The target was an I78 family peptidase inhibitor from Pseudomonas typographi, possibly a single domain of it: MDNQHVVQALQHLLGTTYDKTTKSTVTELTGRTRVVGPNDITTREFDLQRVHVRVGAQGRIEAITFG

The starting binder was a nanobody, numbered here sequentially along its chain: EVQLVESGGGLVQPGGSLRLSCAASGRIGSNYIMAWFRQAPGQEREFVAGILLGGGTTLYADSVRGRFTNSRDNSKNTLYLQMNSLRAEDTAVYYCAAANIGMGIKVNGESFYDYWGQGTLVTVSS

Computed backbone of the complex, before any changes:
Amino acid sequence: MDNQHVVQALQHLLGTTYDKTTKSTVTELTGRTRVVGPNDITTREFDLQRVHVRVGAQGRIEAITFG
Amino acid sequence: EVQLVESGGGLVQPGGSLRLSCAASGRIGSNYIMAWFRQAPGQEREFVAGILLGGGTTLYADSVRGRFTNSRDNSKNTLYLQMNSLRAEDTAVYYCAAANIGMGIKVNGESFYDYWGQGTLVTVSS
């Protein structure tokens, strides 16, 4: 599944609250094993297969990016 | 090239309703988000509402959730914003924006959006 299809597969998560199940849900929906949440420490490497999930001040998912 | 043209702004009393339209032209398809932003005088432009064209997912800022509804005409590249229960703090210039989501999505990020309309003024005043 390429990154374009990953965004499409995850679009229903946008606007929902990020919680401890969100990373496993992303992996289940996309097959992507490298998933970074808003509170995770990441390495400096650049990996277009790695999915980043960002939240706003209210804890709602507002970004899905790759790198 | 995508061009966006907003319409439907005007003067409305508190508690009233207004419907904004954004007509899109050019190559805009299922791999896009369309969104509404607004800017009150002296304030930063803020996200209001968005819709992902491929799956139809709608997104709302907490300040408008339950009062505003995004929708689109399936036969046209036209986005609508139905605004109900309007308040004085909803007074702003409303902008339509669009972005390709193929490289990711930052719904609330003003700089994420590549295409912008010229804006339509909404004034909520008694």
């Amino acid at each position: 599944m390429d990154n374009q299809h990953v965004v499409q597969a995850l679009q229903h998560l946008l606007g929902t609250t990020y919680d401890k199940t969100t990373k496993s849900t992303v992996t289940e929906l996309t097959g992507r094993t490298r998933v970074v949440g808003p509170n995770d420490i990441t390495t400096r490497e650049f990996d277009l297969q790695r999915v980043h999930v960002r939240v706003g001040a209210q804890g709602r998912i507002e970004a899905i990016t790759f790198g | 090239e995508v061009q966006l043209v907003e319409s439907g702004g005007g003067l409305v009393q508190p508690g009233g309703s207004l419907r904004l339209s954004c007509a899109a032209s050019g190559r805009i398809g299922s791999n896009y988000i369309m969104a509404w932003f607004r800017q009150a005088p002296g304030q930063e432009r803020e996200f209001v509402a968005g819709i992902l064209l491929g799956g139809g997912t709608t997104l709302y800022a907490d300040s408008v959730r339950g009062r505003f509804t995004n929708s689109r005409d399936n036969s046209k590249n036209t986005l609508y914003l139905q605004m109900n229960s309007l308040r004085a703090e909803d007074t702003a210039v409303y902008y339509c924006a669009a972005a390709n989501i193929g490289m990711g999505i930052k719904v609330n990020g003003e700089s994420f959006y590549d295409y912008w309309g010229q804006g339509t003024l909404v004034t909520v005043s008694s």

The site spanned the target's helical Q4, V7, Q8 and Q11, the loop at L14, and the strand from R60 to F66. The binder's CDR2 lay against Q11 and L14, CDR3 paired with the strand, and framework D62 formed a salt bridge with target R60. All structures and outcomes here were computed, not measured.

## Round 1: K106F

K106F, in CDR3, was predicted to make the binder stick far less tightly. The lysine had rested on target A63 and T65, whereas the variant could not be placed reliably. A rigid ring may fit this strand surface poorly. The starting design remained the current lead.

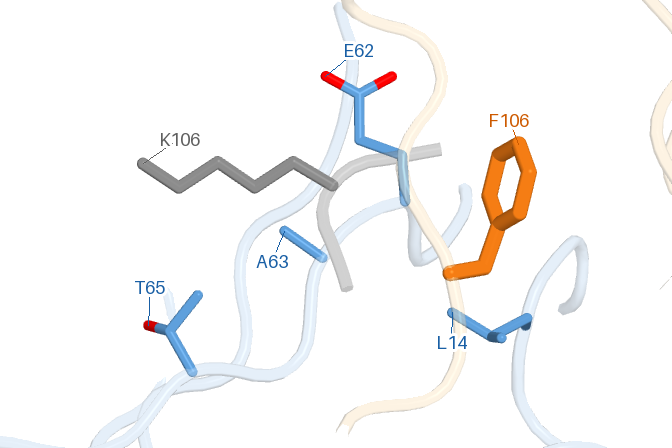
K106F laid onto the earlier pose near target A63 and T65, with the old side chain gray, the new orange and target residues blue. Only one of the repeated predictions is pictured each time, with dashes for its possible hydrogen bonds; the text follows the consensus of the predictions, so the two can differ.

## Round 2: L59V and G102L

With L59V in CDR2 and G102L in CDR3, predicted binding improved, and both were carried forward. V59 kept target L14 and added G15, while L102 leaned on target Q4, which glycine had only grazed. Binder N31 also gained a hydrogen bond to Q8. Either replacement could have been responsible.

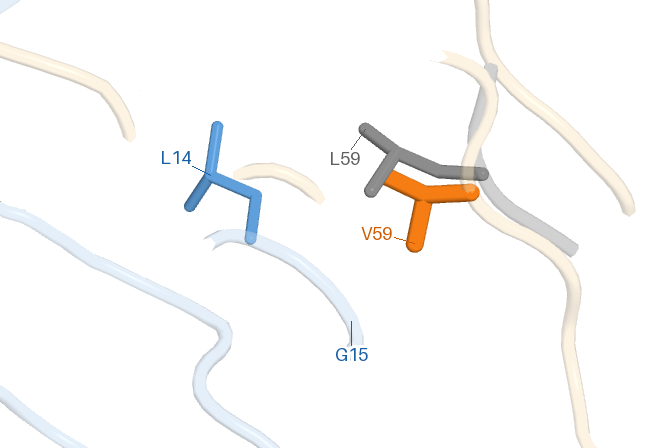
L59V beside target L14 and G15.

## Round 3: I101Y and N108I

Under I101Y and N108I, both in CDR3, computed affinity fell sharply. I101 had touched target V7, and N108 had hydrogen-bonded to target E62. No dependable pose emerged, so crowding by tyrosine and loss of the polar contact were only possibilities. Neither was kept.

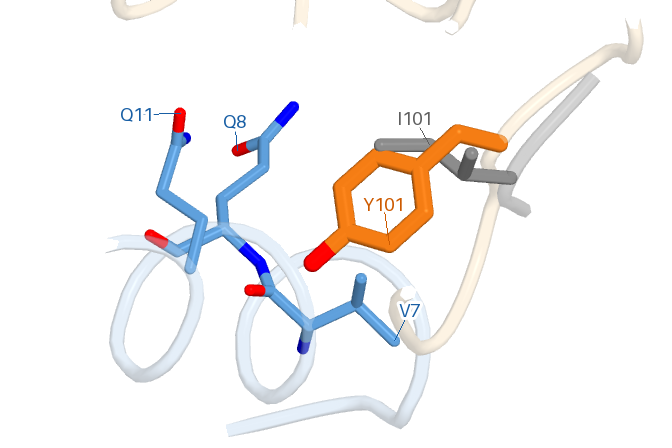
I101Y laid onto the earlier pose near target V7, Q8 and Q11.

## Round 4: M103V and K106N

Our model suggested that M103V and K106N, in CDR3, severely hindered recognition, and both were dropped. The variant had no trustworthy placement. M103 had merely brushed target F66, so I suspected the loss of lysine's long chain across A63 and T65, although the pairing left that unproven.

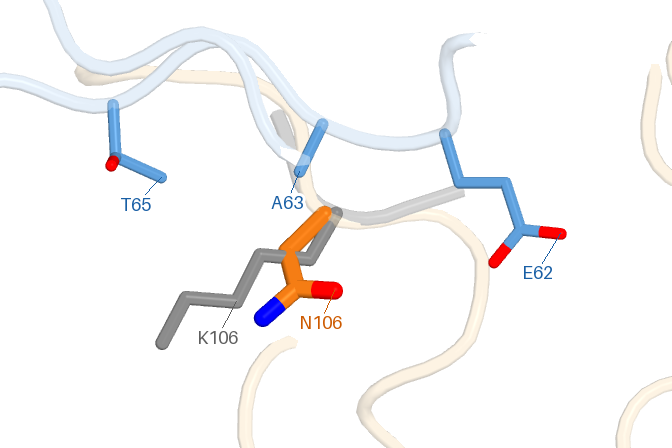
K106N with target E62, A63 and T65.

## Round 5: L52P and G56Y

Put simply, L52P and G56Y in CDR2 loosened the predicted grip, leaving the current lead in place. P52 still met target Q11 and L14, but Y56 found no stable partner. Farther away, the salt bridge to target R60 and CDR3 packing against A63 and I64 disappeared, perhaps because a stiffer CDR2 seated the binder differently.

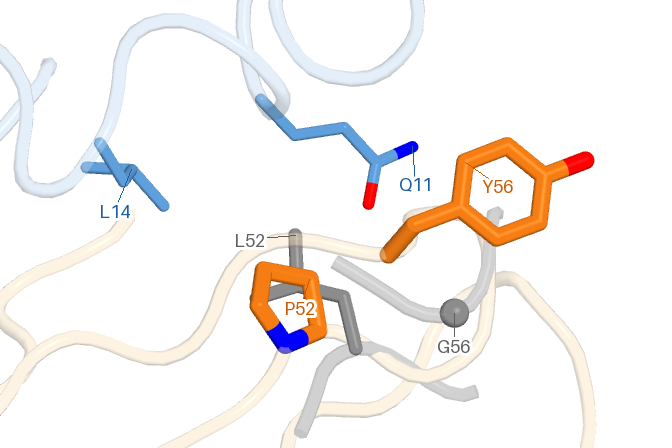
L52P and G56Y near target Q11 and L14.

## Round 6: L52I and V107L

Modelled binding with L52I in CDR2 and V107L in CDR3 strengthened, making this the current lead. L107 retained valine's contact with target L14 and backbone bond to E62, and now also lay against E62. I52 kept Q11 but released L14, while binder G55 lost its bond to Q11 and N108 its packing on E62. Leucine's reach plausibly compensated, though neither replacement was isolated.

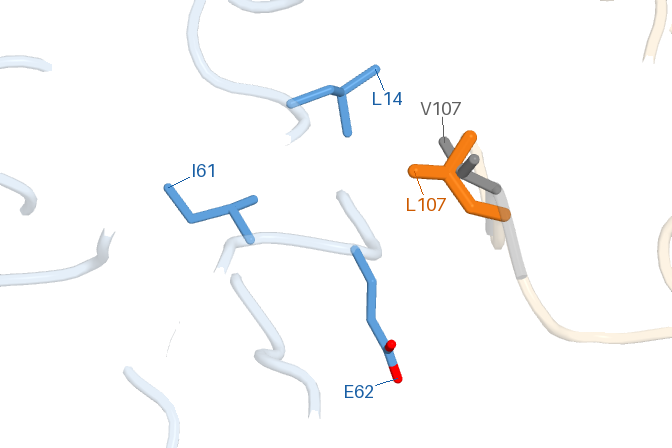
V107L with target L14, I61 and E62.

## Round 7: N108V

Under N108V, in CDR3, expected affinity hardly moved, and the current lead stood. A hydrogen bond to target E62 gave way to nonpolar contact with the same residue, and binder D62 left target Q58. The hydrogen bond therefore seemed dispensable.

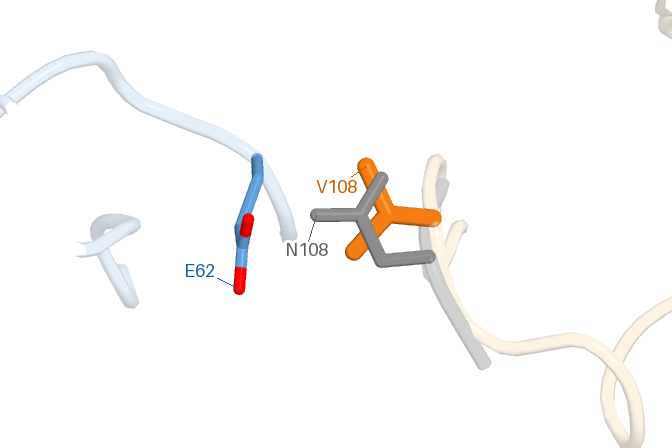
N108V beside target E62.

## Round 8: G104L

The model suggested that G104L, in CDR3, greatly impaired recognition, and it was discarded. Glycine had skimmed target V7, I64 and F66, while the leucine variant gave no credible complex. The loop probably needed glycine's small size or backbone freedom here.

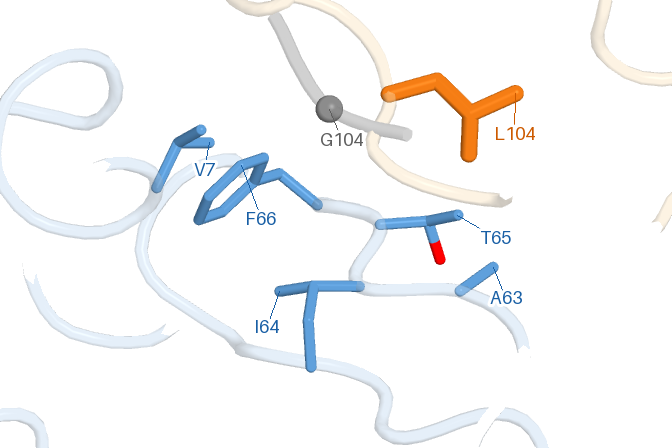
G104L amid target V7, I64 and F66.

## Round 9: L107T

L107T, in CDR3, made the binder hold less tightly in the prediction and was not kept. Threonine preserved the target L14 contact and backbone pairing, and added a hydrogen bond to the E62 backbone, but no longer packed against E62. Leucine's nonpolar bulk was apparently worth more than that bond.

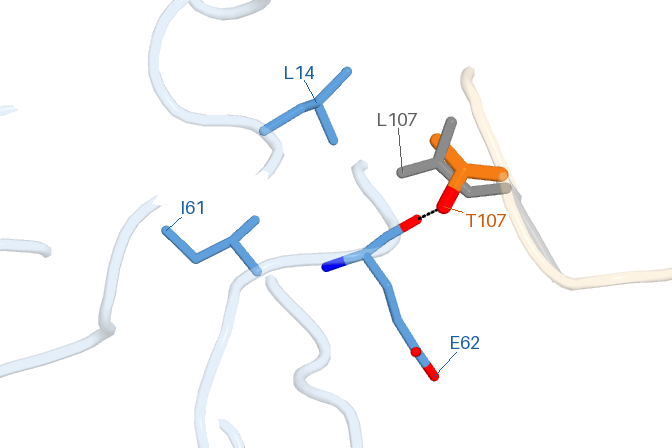
L107T with target L14, I61 and E62.

## Round 10: L102I and I105T

Predicted binding with L102I and I105T, both in CDR3, worsened greatly, so neither stayed. L102 had touched target Q4, and I105 had covered V7 and L14 while pairing with the I64 backbone. The new pose was uncertain. A hydroxyl in that hydrophobic patch seemed the likelier cause, but branching at 102 could have contributed.

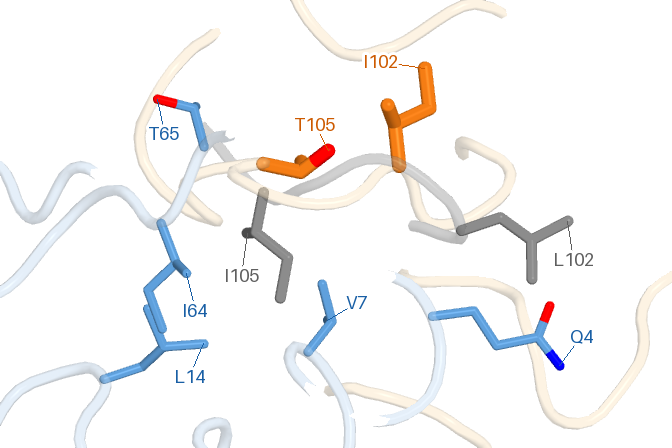
I105T and L102I laid onto the earlier pose near target Q4, V7, L14 and I64.

## Round 11: G56H and I101M

Under G56H in CDR2 and I101M in CDR3, computed affinity declined, and the current lead was unchanged. H56 made no lasting contact, and residue 101 traded target V7 for Q11. Binder I52 regained L14, but T57 lost Q11 and N108 its bond to E62. Methionine may have competed with T57 for Q11.

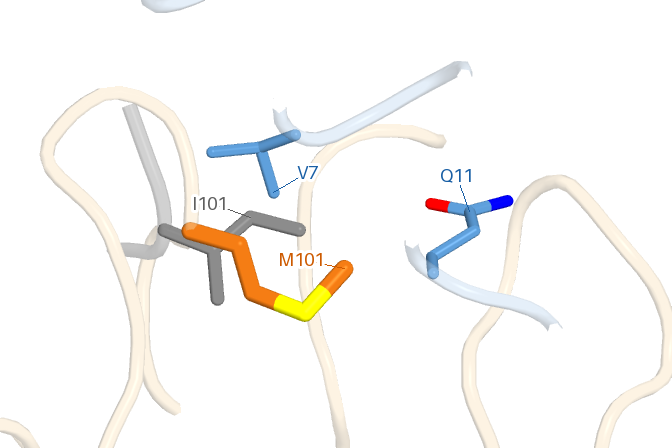
I101M with target V7 and Q11.

## Round 12: G104R

Our model indicated that G104R, in CDR3, strongly hindered recognition, and it was set aside. Arginine reached target T65, but binder I101 came off V7 and T57 off Q11. As with leucine, a large side chain here probably interfered with seating against the helix.

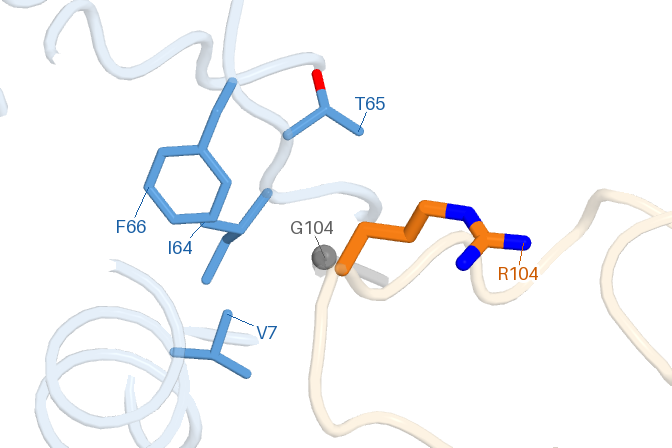
G104R near target V7, I64, T65 and F66.

## Round 13: I52H

In short, I52H in CDR2 was expected to leave the binder far less tightly attached, so isoleucine stayed. It had rested against target Q11, whereas the histidine variant could not be docked with confidence. A flat, polar ring may suit this spot less than an aliphatic chain.

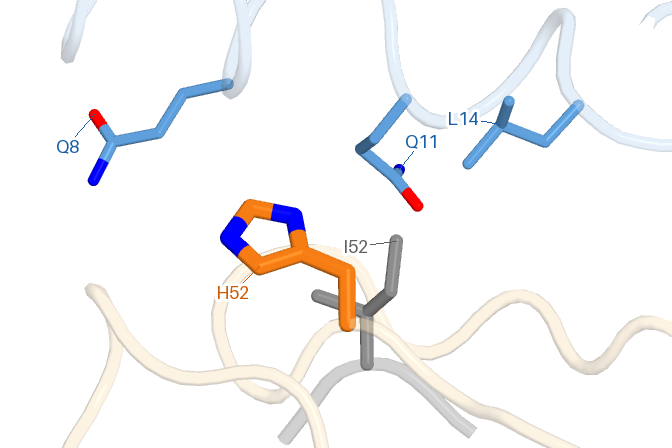
I52H near target Q8, Q11 and L14.

## Round 14: I52T and T57Q

With I52T and T57Q, both in CDR2, modelled binding weakened, and neither was retained. T52 still touched target Q11, but Q57 abandoned it for H12, bonding to that backbone. The binder shifted, gaining hydrogen bonds to Q4 and Q11 while losing the R60 salt bridge and T65 contact. Gains along the helix apparently did not repay losses along the strand.

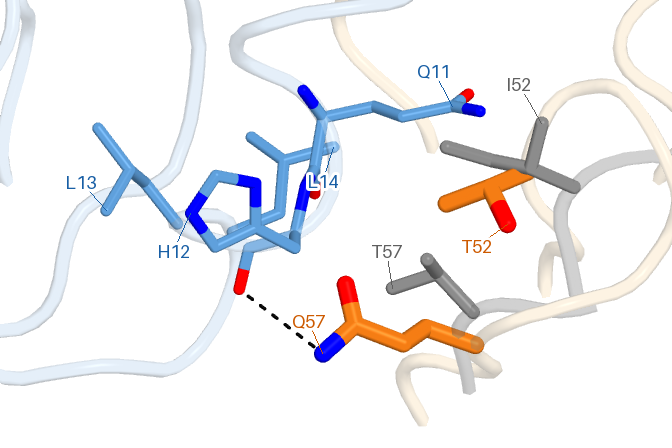
T57Q and I52T near target Q11, H12 and L14.

## Round 15: L102N

Under L102N, in CDR3, predicted affinity rose, and this became the current lead. Asparagine kept the contact with target Q4 and added a backbone-to-backbone hydrogen bond there, while binder T57 gained a backbone bond to Q11. Asparagine tolerates unusual backbone angles, which may have helped the loop meet the helix.

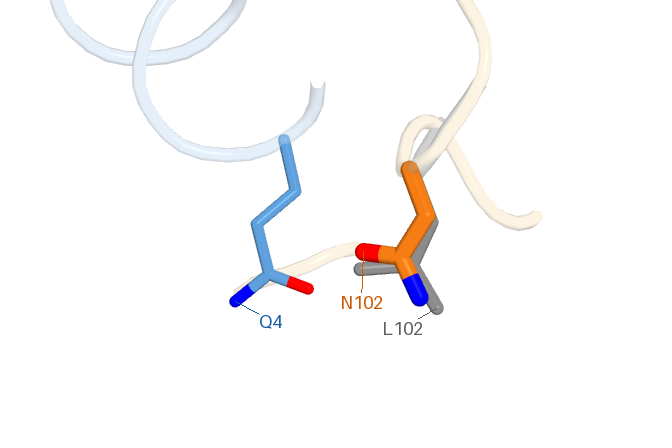
L102N beside target Q4.

## Round 16: I52V and L107K

The model suggested that I52V in CDR2 and L107K in CDR3 badly hindered recognition, and both were dropped. No reliable pose remained. Valine offered less surface to target Q11, and lysine, though complementary to E62, would have put charge near hydrophobic L14. Their effects could not be separated.

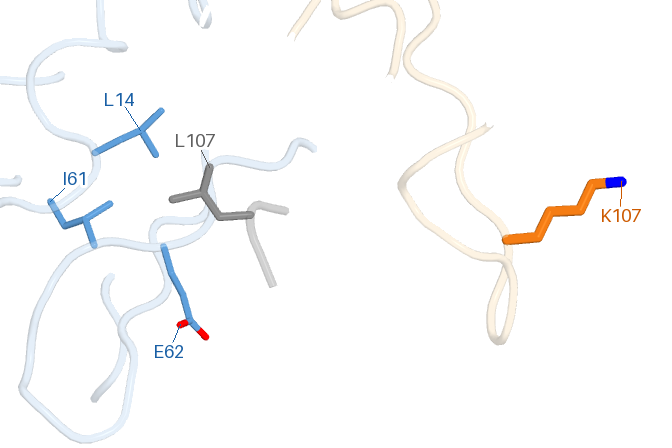
L107K laid onto the earlier pose near target L14, I61 and E62.

## Round 17: G55D and N102G

G55D in CDR2 and N102G in CDR3 were predicted to loosen the binder greatly and were not adopted. D55 hydrogen-bonded to target Q11, which glycine had scarcely reached, but G102 lost the backbone bond to Q4. The pose moved, breaking bonds from binder S30 to Q8 and T57 to Q11. Aspartate may have displaced T57.

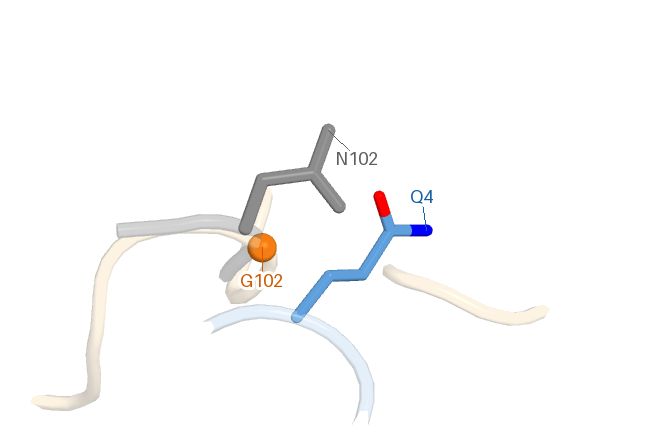
N102G beside target Q4.

## Round 18: G55T and L107N

Computed binding with G55T in CDR2 and L107N in CDR3 fell steeply, and the current lead stood. The complex could not be modelled convincingly. Threonine may have crowded target Q8 and Q11, while asparagine removed leucine's nonpolar cover of L14 and E62.

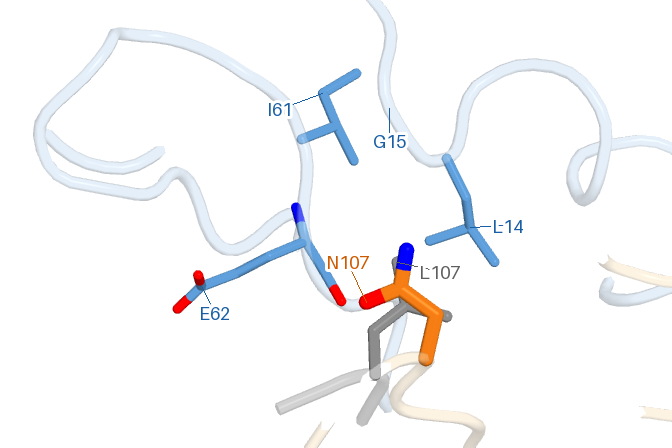
L107N with target L14, G15, I61 and E62.

## What the target wanted

The best design came from round 15 and carried L52I, L59V, G102N and V107L. It was predicted to bind far better than the start, with a confidently modelled interface: EVQLVESGGGLVQPGGSLRLSCAASGRIGSNYIMAWFRQAPGQEREFVAGIILGGGTTVYADSVRGRFTNSRDNSKNTLYLQMNSLRAEDTAVYYCAAANINMGIKLNGESFYDYWGQGTLVTVSS

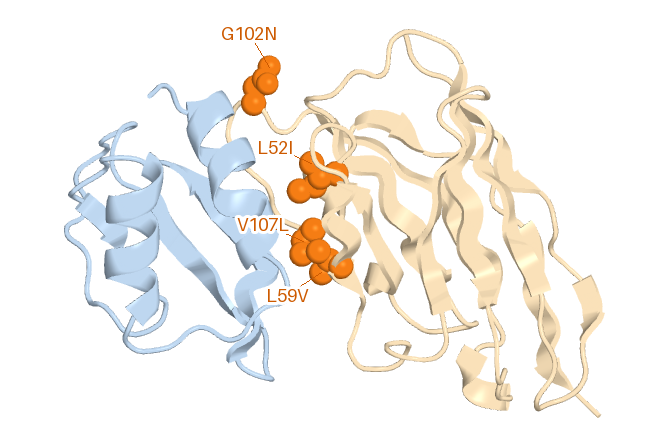
The final complex, with the target pale blue, the binder pale orange and side chains differing from the start as orange spheres.

The predictions favored a CDR3 paired by its backbone with target E62 and I64, with binder I105 and L107 covering L14 and K106 lying across A63 and T65. Along the helix, they favored aliphatic I101 on V7, N102 bonded to Q4, and aliphatic I52 with a short, polar T57 on Q11. Binder V59 added cover on L14, and D62 paired with target R60. Position 108 accepted asparagine or valine.

They disfavored large side chains at binder 104, an aromatic at 106, histidine at 52 and threonine at 107. Polar residues at 105, other polar residues at 107, and replacements of the glycines at 55 and 56 also fared poorly, though only in pairs. Extra hydrogen bonds tended to help the prediction only when the existing packing survived.